Scientist: The target is a bacterial MarR family transcriptional regulator: MSYSLEQRRVYLDMIDQVGQRWLHLFRGDPEMYSAAYWDLLTSLWRAGQPMRKTDALAAMHGIRSAHTAGKYVDAAISRGLILEEDNPRDARSKVLRLAPQTQERLDAFFEEAVGDLVDAARRVEAHQD

The starting nanobody, numbered sequentially along its chain, is: QVQLQESGGGLVQAGGSLRLSCAASEHTGKLIAAGWFRQAPGKEREFVAAIVVVVGDTYYADSVKGRFTISRDNAKRTQYLQMSSLKPEDTAVYYCAAVYSFFGFDLYGNYDYWGQGTQVTVSS

Backbone model:
């Protein structure tokens, strides 16, 4: 099956809409407009449990160094978006998790984003011949 | 592709004002954010100001807060930087920038399109 140019544009519009919801969610906190924070926070949300700090640093795909990734993590901790804890399974390492308020906000965000996906799918089907 | 063209740079005495403009060519996508950056000789390019059009917020570097104002006329596809109370330290080449894609965007550095720059010189 192939998809027309118009159907592919519907997909891109949905992607842009999801991005815009993220910007609205973090309105007033301009550091969160970085794709690095998208990678960090959605990876923690997807994990659903504390994540080793080294794995969270690696999740920020556009960041070339662990030092730079660490600065994004430190900023998220200082803003109360995520929490850093000793790893109960390995005292040599730390784990990260979403702060409860961040968890709730991302839960709501993804509920709306799934709605955007469903709407886009309906529009793609409407262009199908 | 978007082309950005700055204007309004020049020589001004300390304490003076300038207004920079940046006109954009047509683009089929929705503008997410517009920004101004500057680069002084021998220094790295630094963030000055941004307007996040999608949400209506403005942001400024600490060094320019209260002195500079970013604005945008969407109908003219033009963003502005009103610069007041200028200091010799504000001397730099000023670049406008724009982003139309959320993924890969970094308000403080990673924009899709950049202008060629306009020189601002503040004499003491």
């Amino acid at each position: 099956m192939s998809y027309s140019l118009e159907q592919r544009r519907v997909y891109l519009d949905m992607i842009d809409q999801v991005g815009q919801r993220w910007l609205h969610l973090f309105r007033g906190d301009p550091e969160m407009y970085s794709a690095a924070y998208w990678d960090l926070l959605t990876s923690l949300w997807r994990a659903g449990q504390p994540m080793r700090k080294t794995d969270a640093l690696a999740a920020m795909h556009g960041i070339r160094s662990a030092h730079t990734a660490g600065k994004y993590v430190d900023a998220a901790i200082s803003r109360g978006l995520i929490l850093e804890e000793d790893n109960p399974r390995d005292a040599r390492s730390k784990v990260l998790r979403l702060a409860p308020q961040t968890q709730e906000r991302l839960d709501a965000f993804f509920e709306e984003a799934v709605g955007d996906l469903v709407d886009a799918a309906r529009r793609v089907e409407a262009h199908q011949d | 592709q978007v082309q950005l063209q700055e204007s309004g740079g020049g020589l001004v005495q300390a304490g003076g004002s300038l207004r920079l403009s940046c006109a954009a060519s047509e683009h089929t996508g929705k503008l997410i954010a517009a920004g101004w950056f500057r680069q002084a000789p021998g220094k790295e390019r630094e963030f000055v100001a941004a307007i996040v059009v999608v949400v209506g917020d403005t942001y400024y570097a600490d060094s320019v807060k209260g002195r500079f104002t970013i604005s945008r006329d969407n109908a003219k596809r033009t963003q502005y930087l009103q610069m007041s109370s200028l200091k010799p330290e504000d001397t730099a080449v000023y670049y406008c920038a724009a982003v139309y894609s959320f993924f890969g965007f970094d308000l403080y550095g990673n924009y899709d399109y950049w202008g060629q720059g306009t020189q601002v010189t503040v004499s003491s």

Colleague: Every structure and binding effect here is computed rather than measured.

Scientist: True or false: a nanobody with G104Y and Y108R would outperform the starting design.

Colleague: False, it is predicted to underperform. Binder G104 only grazes target A35, while Y108 rests against target P30 and E31. The candidate cannot be placed reliably, so losing that ring or crowding position 104 are only possible explanations.

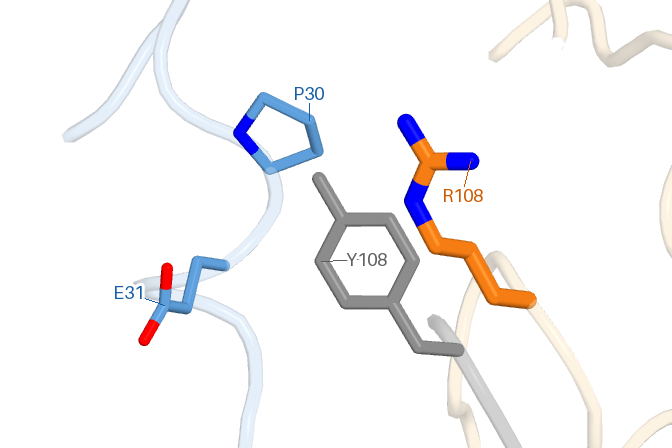
Y108R near target P30 and E31, with the old side chain gray, the new one orange and target residues blue. The close-ups each come from a single predicted structure, whose polar contacts are dashed; the text counts only contacts that most of the models share.

Scientist: Does the candidate with Y59V and D106E hold the target more tightly?

Colleague: Seemingly yes, in the model, and it becomes the running best. In CDR2, V59 keeps contact with target P30 but gives up tyrosine's hydrogen bonds to target G28 and Y33. In CDR3, the longer E106 meets target S34 and hydrogen-bonds to target Y72, which aspartate hardly reached. That reach may outweigh the losses, including binder D57's salt bridge to target R27, but neither change is isolated.

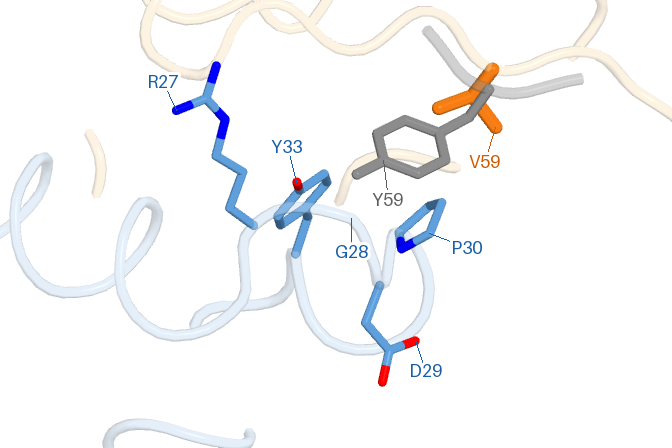
Y59V beside target G28, P30 and Y33.

Scientist: Do D57N and L107I cost us any binding?

Colleague: Yes, much of the predicted binding is lost. Binder D57 hydrogen-bonds to target G28 and Y33, and L107 lies against target P30 and Y33. No dependable pose emerges; removing the charge or shifting the side-chain branch could disturb this patch.

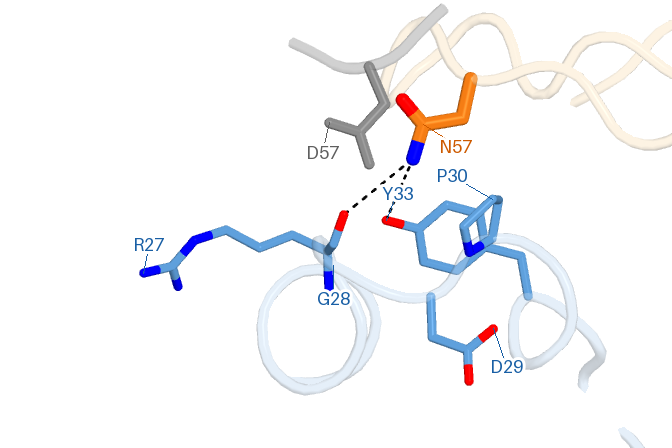
D57N near target R27, G28 and Y33.

Scientist: True or false: E106F would beat the running best.

Colleague: False, it is expected to bind far worse. Phenylalanine cannot make glutamate's hydrogen bond to target Y72 and may be too bulky beside target S34, though its placement is uncertain.

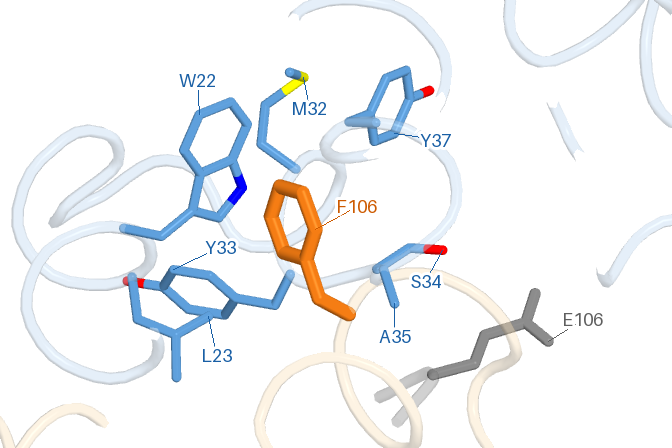
E106F, overlaid on the earlier pose, near target Y33, S34 and A35.

Scientist: Does V55L tighten the hold?

Colleague: Apparently so, by prediction, and it carries forward. Like valine, this CDR2 leucine touches target L23, H24 and Y33, with a backbone hydrogen bond to target R27. Its partners are unchanged, so the larger hydrophobic side chain may simply fill the space better. Elsewhere, binder Y108 trades a hydrogen bond to target E31 for contact with target P30.

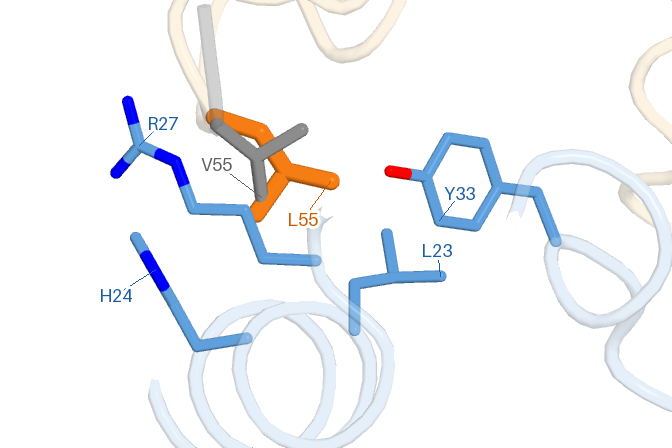
V55L among target L23, H24, R27 and Y33.

Scientist: Is there a binding cost to D57R?

Colleague: Yes, a large predicted one. Binder D57 hydrogen-bonds to target Y33. Arginine yields no trustworthy pose, but a long, positive side chain plausibly breaks that bond and repels nearby target R27.

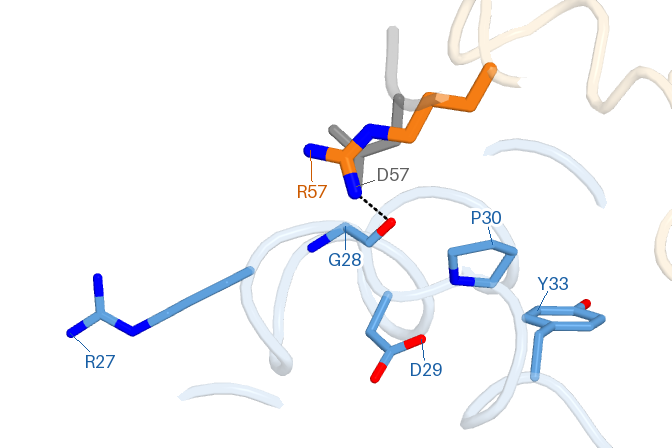
D57R beside target R27 and Y33.

Scientist: True or false: L55Y with D57L would outperform the running best.

Colleague: False, the computed binding falls far short, with no settled arrangement. Tyrosine may overfill the space by target L23 and H24, while leucine cannot replace aspartate's hydrogen bond to target Y33.

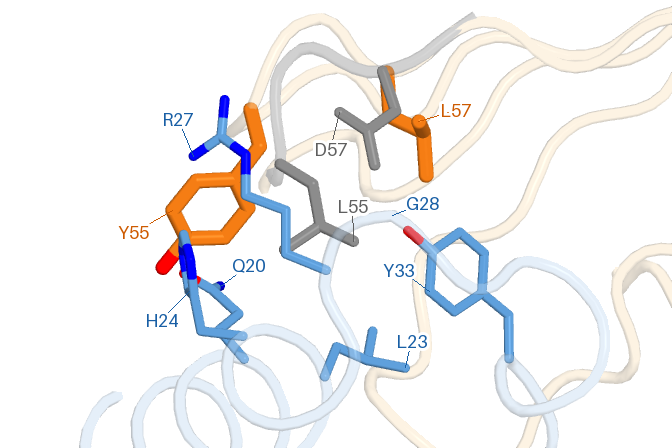
L55Y and D57L, overlaid on the earlier pose, near target L23, H24 and Y33.

Scientist: Do F102S and E106R give a firmer grip?

Colleague: Seemingly not; the modelled grip loosens sharply. CDR3's F102 nestles against target G19, W22, L23, A35 and W38, a largely hydrophobic surface that serine could hardly cover. Arginine also reverses the charge facing target Y72. Either could explain why the candidate finds no clear fit.

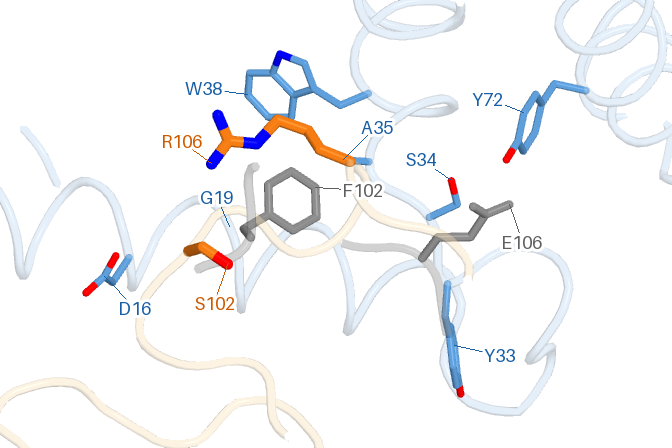
F102S and E106R, overlaid on the earlier pose, near target G19, W38 and Y72.

Scientist: Does G109E cost us anything?

Colleague: Yes, predicted binding drops steeply. This CDR3 glycine has no consistent target contact and the candidate has no reliable pose, so contacts don't explain it. The loop may need glycine's backbone freedom.

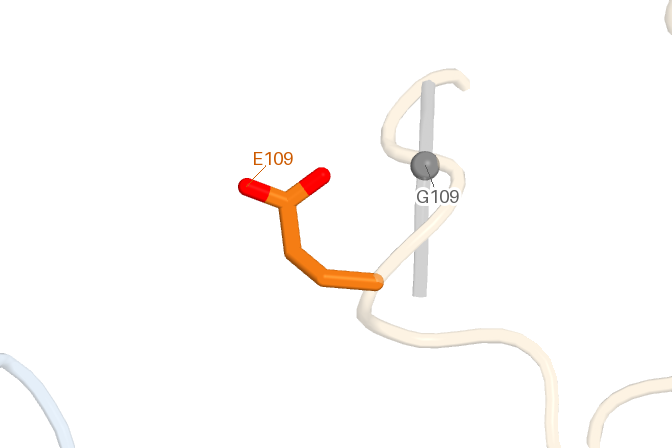
G109E, overlaid on the earlier pose, with no target residue close enough to draw.

Scientist: True or false: G56E with D57Y would bind better than the running best.

Colleague: False, it is predicted to do far worse. Binder G56 just brushes target R27, and D57 supplies the hydrogen bond to target Y33. Enlarging both may distort CDR2, although the new contacts are unresolved.

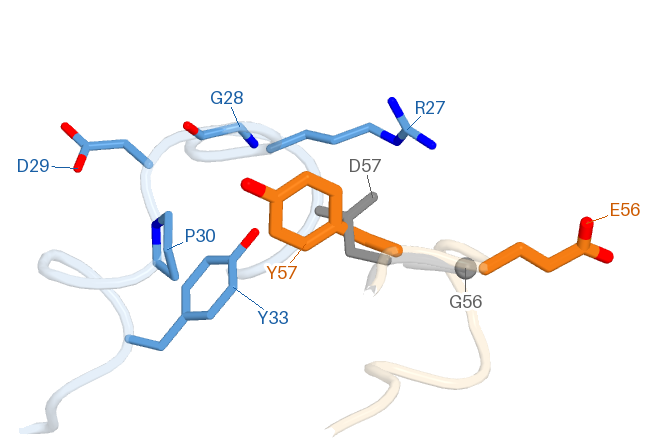
G56E and D57Y near target R27, G28 and Y33.

Scientist: Does the candidate with G104A and L107F hold on more tightly?

Colleague: Seemingly not; its predicted hold is much weaker and its position unclear. Binder G104 skims target A35, while L107 touches target P30 and pairs backbone to backbone with target Y33. A bulky ring might upset that pairing, but alanine could contribute too.

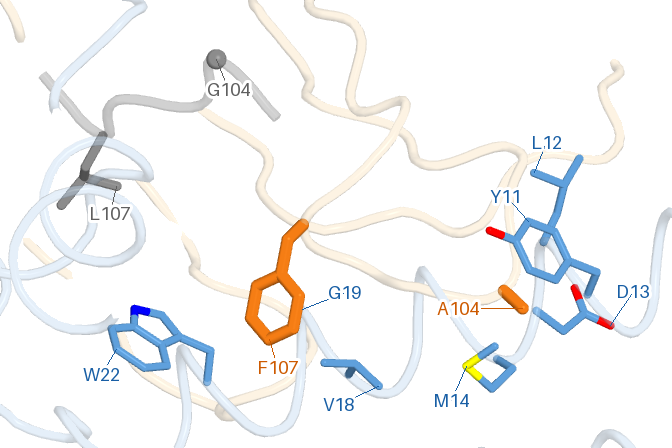
G104A and L107F, overlaid on the earlier pose, with target M14, V18, G19 and W22.

Scientist: Do we give up any binding with E106I?

Colleague: Yes, a great deal in the model. Isoleucine's side chain cannot hydrogen-bond to target Y72. Although no convincing complex forms, this echoes phenylalanine and suggests the site disfavors hydrophobic groups.

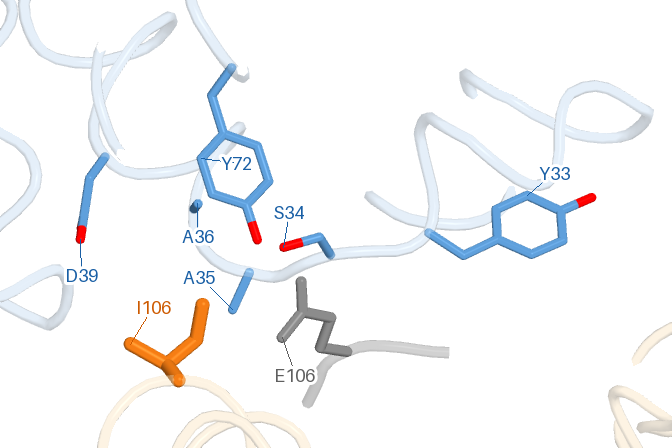
E106I, overlaid on the earlier pose, near target S34 and Y72.

Scientist: True or false: F105Y with E106Q would outdo the running best.

Colleague: False, expected binding is far poorer, with no assured pose. Binder F105 leans on target L23 and Y33 and shares a backbone hydrogen bond with target A35. An added hydroxyl may be awkward to bury there. Glutamine could still bond to target Y72, but lacks glutamate's charge.

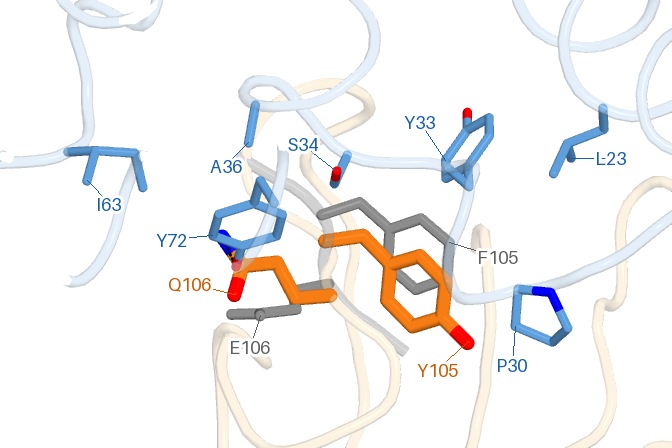
F105Y and E106Q near target L23, Y33 and Y72.

Scientist: Does V59F strengthen the grip?

Colleague: Seemingly not; the predicted grip loosens. Both side chains touch target P30. Binder D57 gains contact with target R27, but its hydrogen bond to target Y33 disappears, as do L55's contact with that tyrosine and binder V54's backbone bond to target H24. The ring may nudge CDR2 out of place.

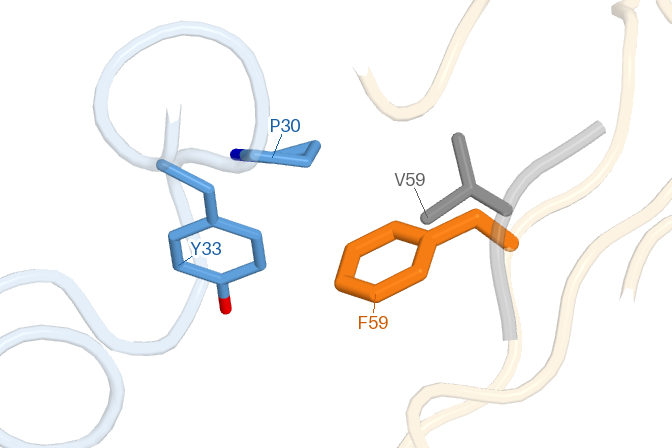
V59F beside target P30 and Y33.

Scientist: Do L55I and G104D cost us binding?

Colleague: No, predicted binding improves, and both join the running best. I55 keeps leucine's contacts with target L23, H24, R27 and Y33, and D104, like glycine, scarcely meets target A35. CDR1's K30 gains contact with target D16, while binder V54 loses its backbone bond to target H24. These shifts don't clearly explain the gain or single out either change.

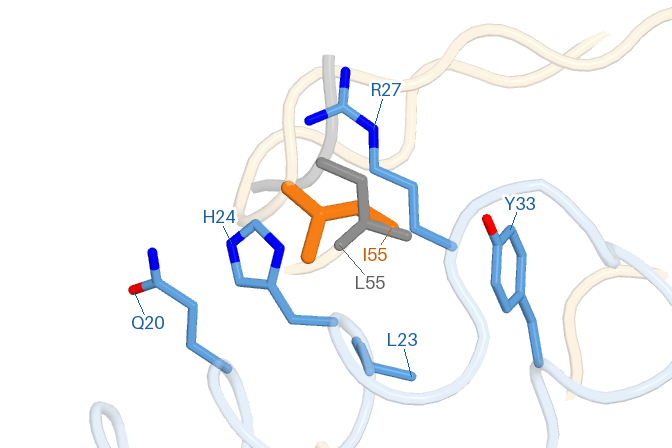
L55I among target L23, H24, R27 and Y33.

Scientist: True or false: I32N with E106Y would surpass the running best.

Colleague: False, its modelled binding is far weaker. CDR1's I32 lightly touches target L23, and E106 bonds to target Y72. Asparagine might unsettle local packing, or tyrosine might not fit where glutamate does; the pose is too uncertain to tell.

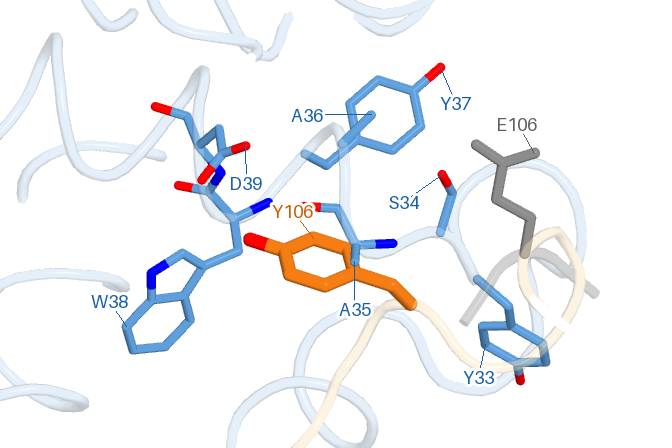
E106Y, overlaid on the earlier pose, near target Y33, S34 and A35.

Scientist: Do E106D and L107I make for a tighter hold?

Colleague: Seemingly not; the predicted hold weakens greatly, leaving no credible pose. The shorter aspartate may miss target Y72, and isoleucine's branch near the backbone may disturb the pairing with target Y33.

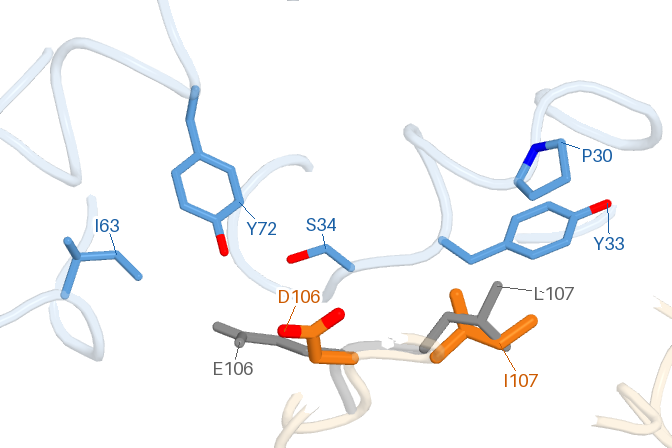
E106D and L107I, overlaid on the earlier pose, near target P30, Y33 and Y72.

Scientist: Which design is best overall?

Colleague: The one carrying V55I, Y59V, G104D and D106E. It is predicted to bind far better than the start, with moderate confidence in its interface: QVQLQESGGGLVQAGGSLRLSCAASEHTGKLIAAGWFRQAPGKEREFVAAIVVVIGDTVYADSVKGRFTISRDNAKRTQYLQMSSLKPEDTAVYYCAAVYSFFDFELYGNYDYWGQGTQVTVSS

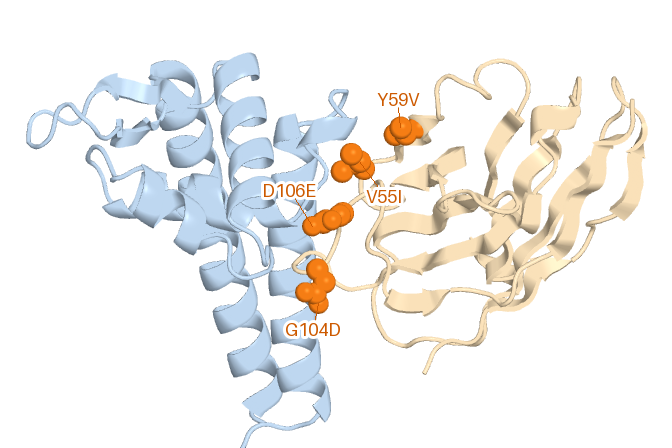
The final complex, with the target pale blue, the binder pale orange and side chains that differ from the start as orange spheres.

Scientist: What does this target want from a binder?

Colleague: The predictions favor hydrophobic packing around target L23, Y33 and W38, edged with hydrogen bonds. In CDR3, aromatic F102, F103 and F105 cover that surface, L107 and Y108 meet target P30, and the backbones of F105 and L107 pair with the target's. Glutamate is favored at binder 106, apparently for its reach to target Y72.

In CDR2, they favor leucine or isoleucine at 55, aspartate at 57 to bond with target Y33, and valine over phenylalanine at 59. Binder V52 adds packing on target Y33, while binder K30 and V54 engage target Q20.

They argue against hydrophobic residues at binder 106, arginine at 57 and glutamate at 109. Replacing binder F102, F105, L107 or Y108 also looks risky, though that evidence comes only from paired changes.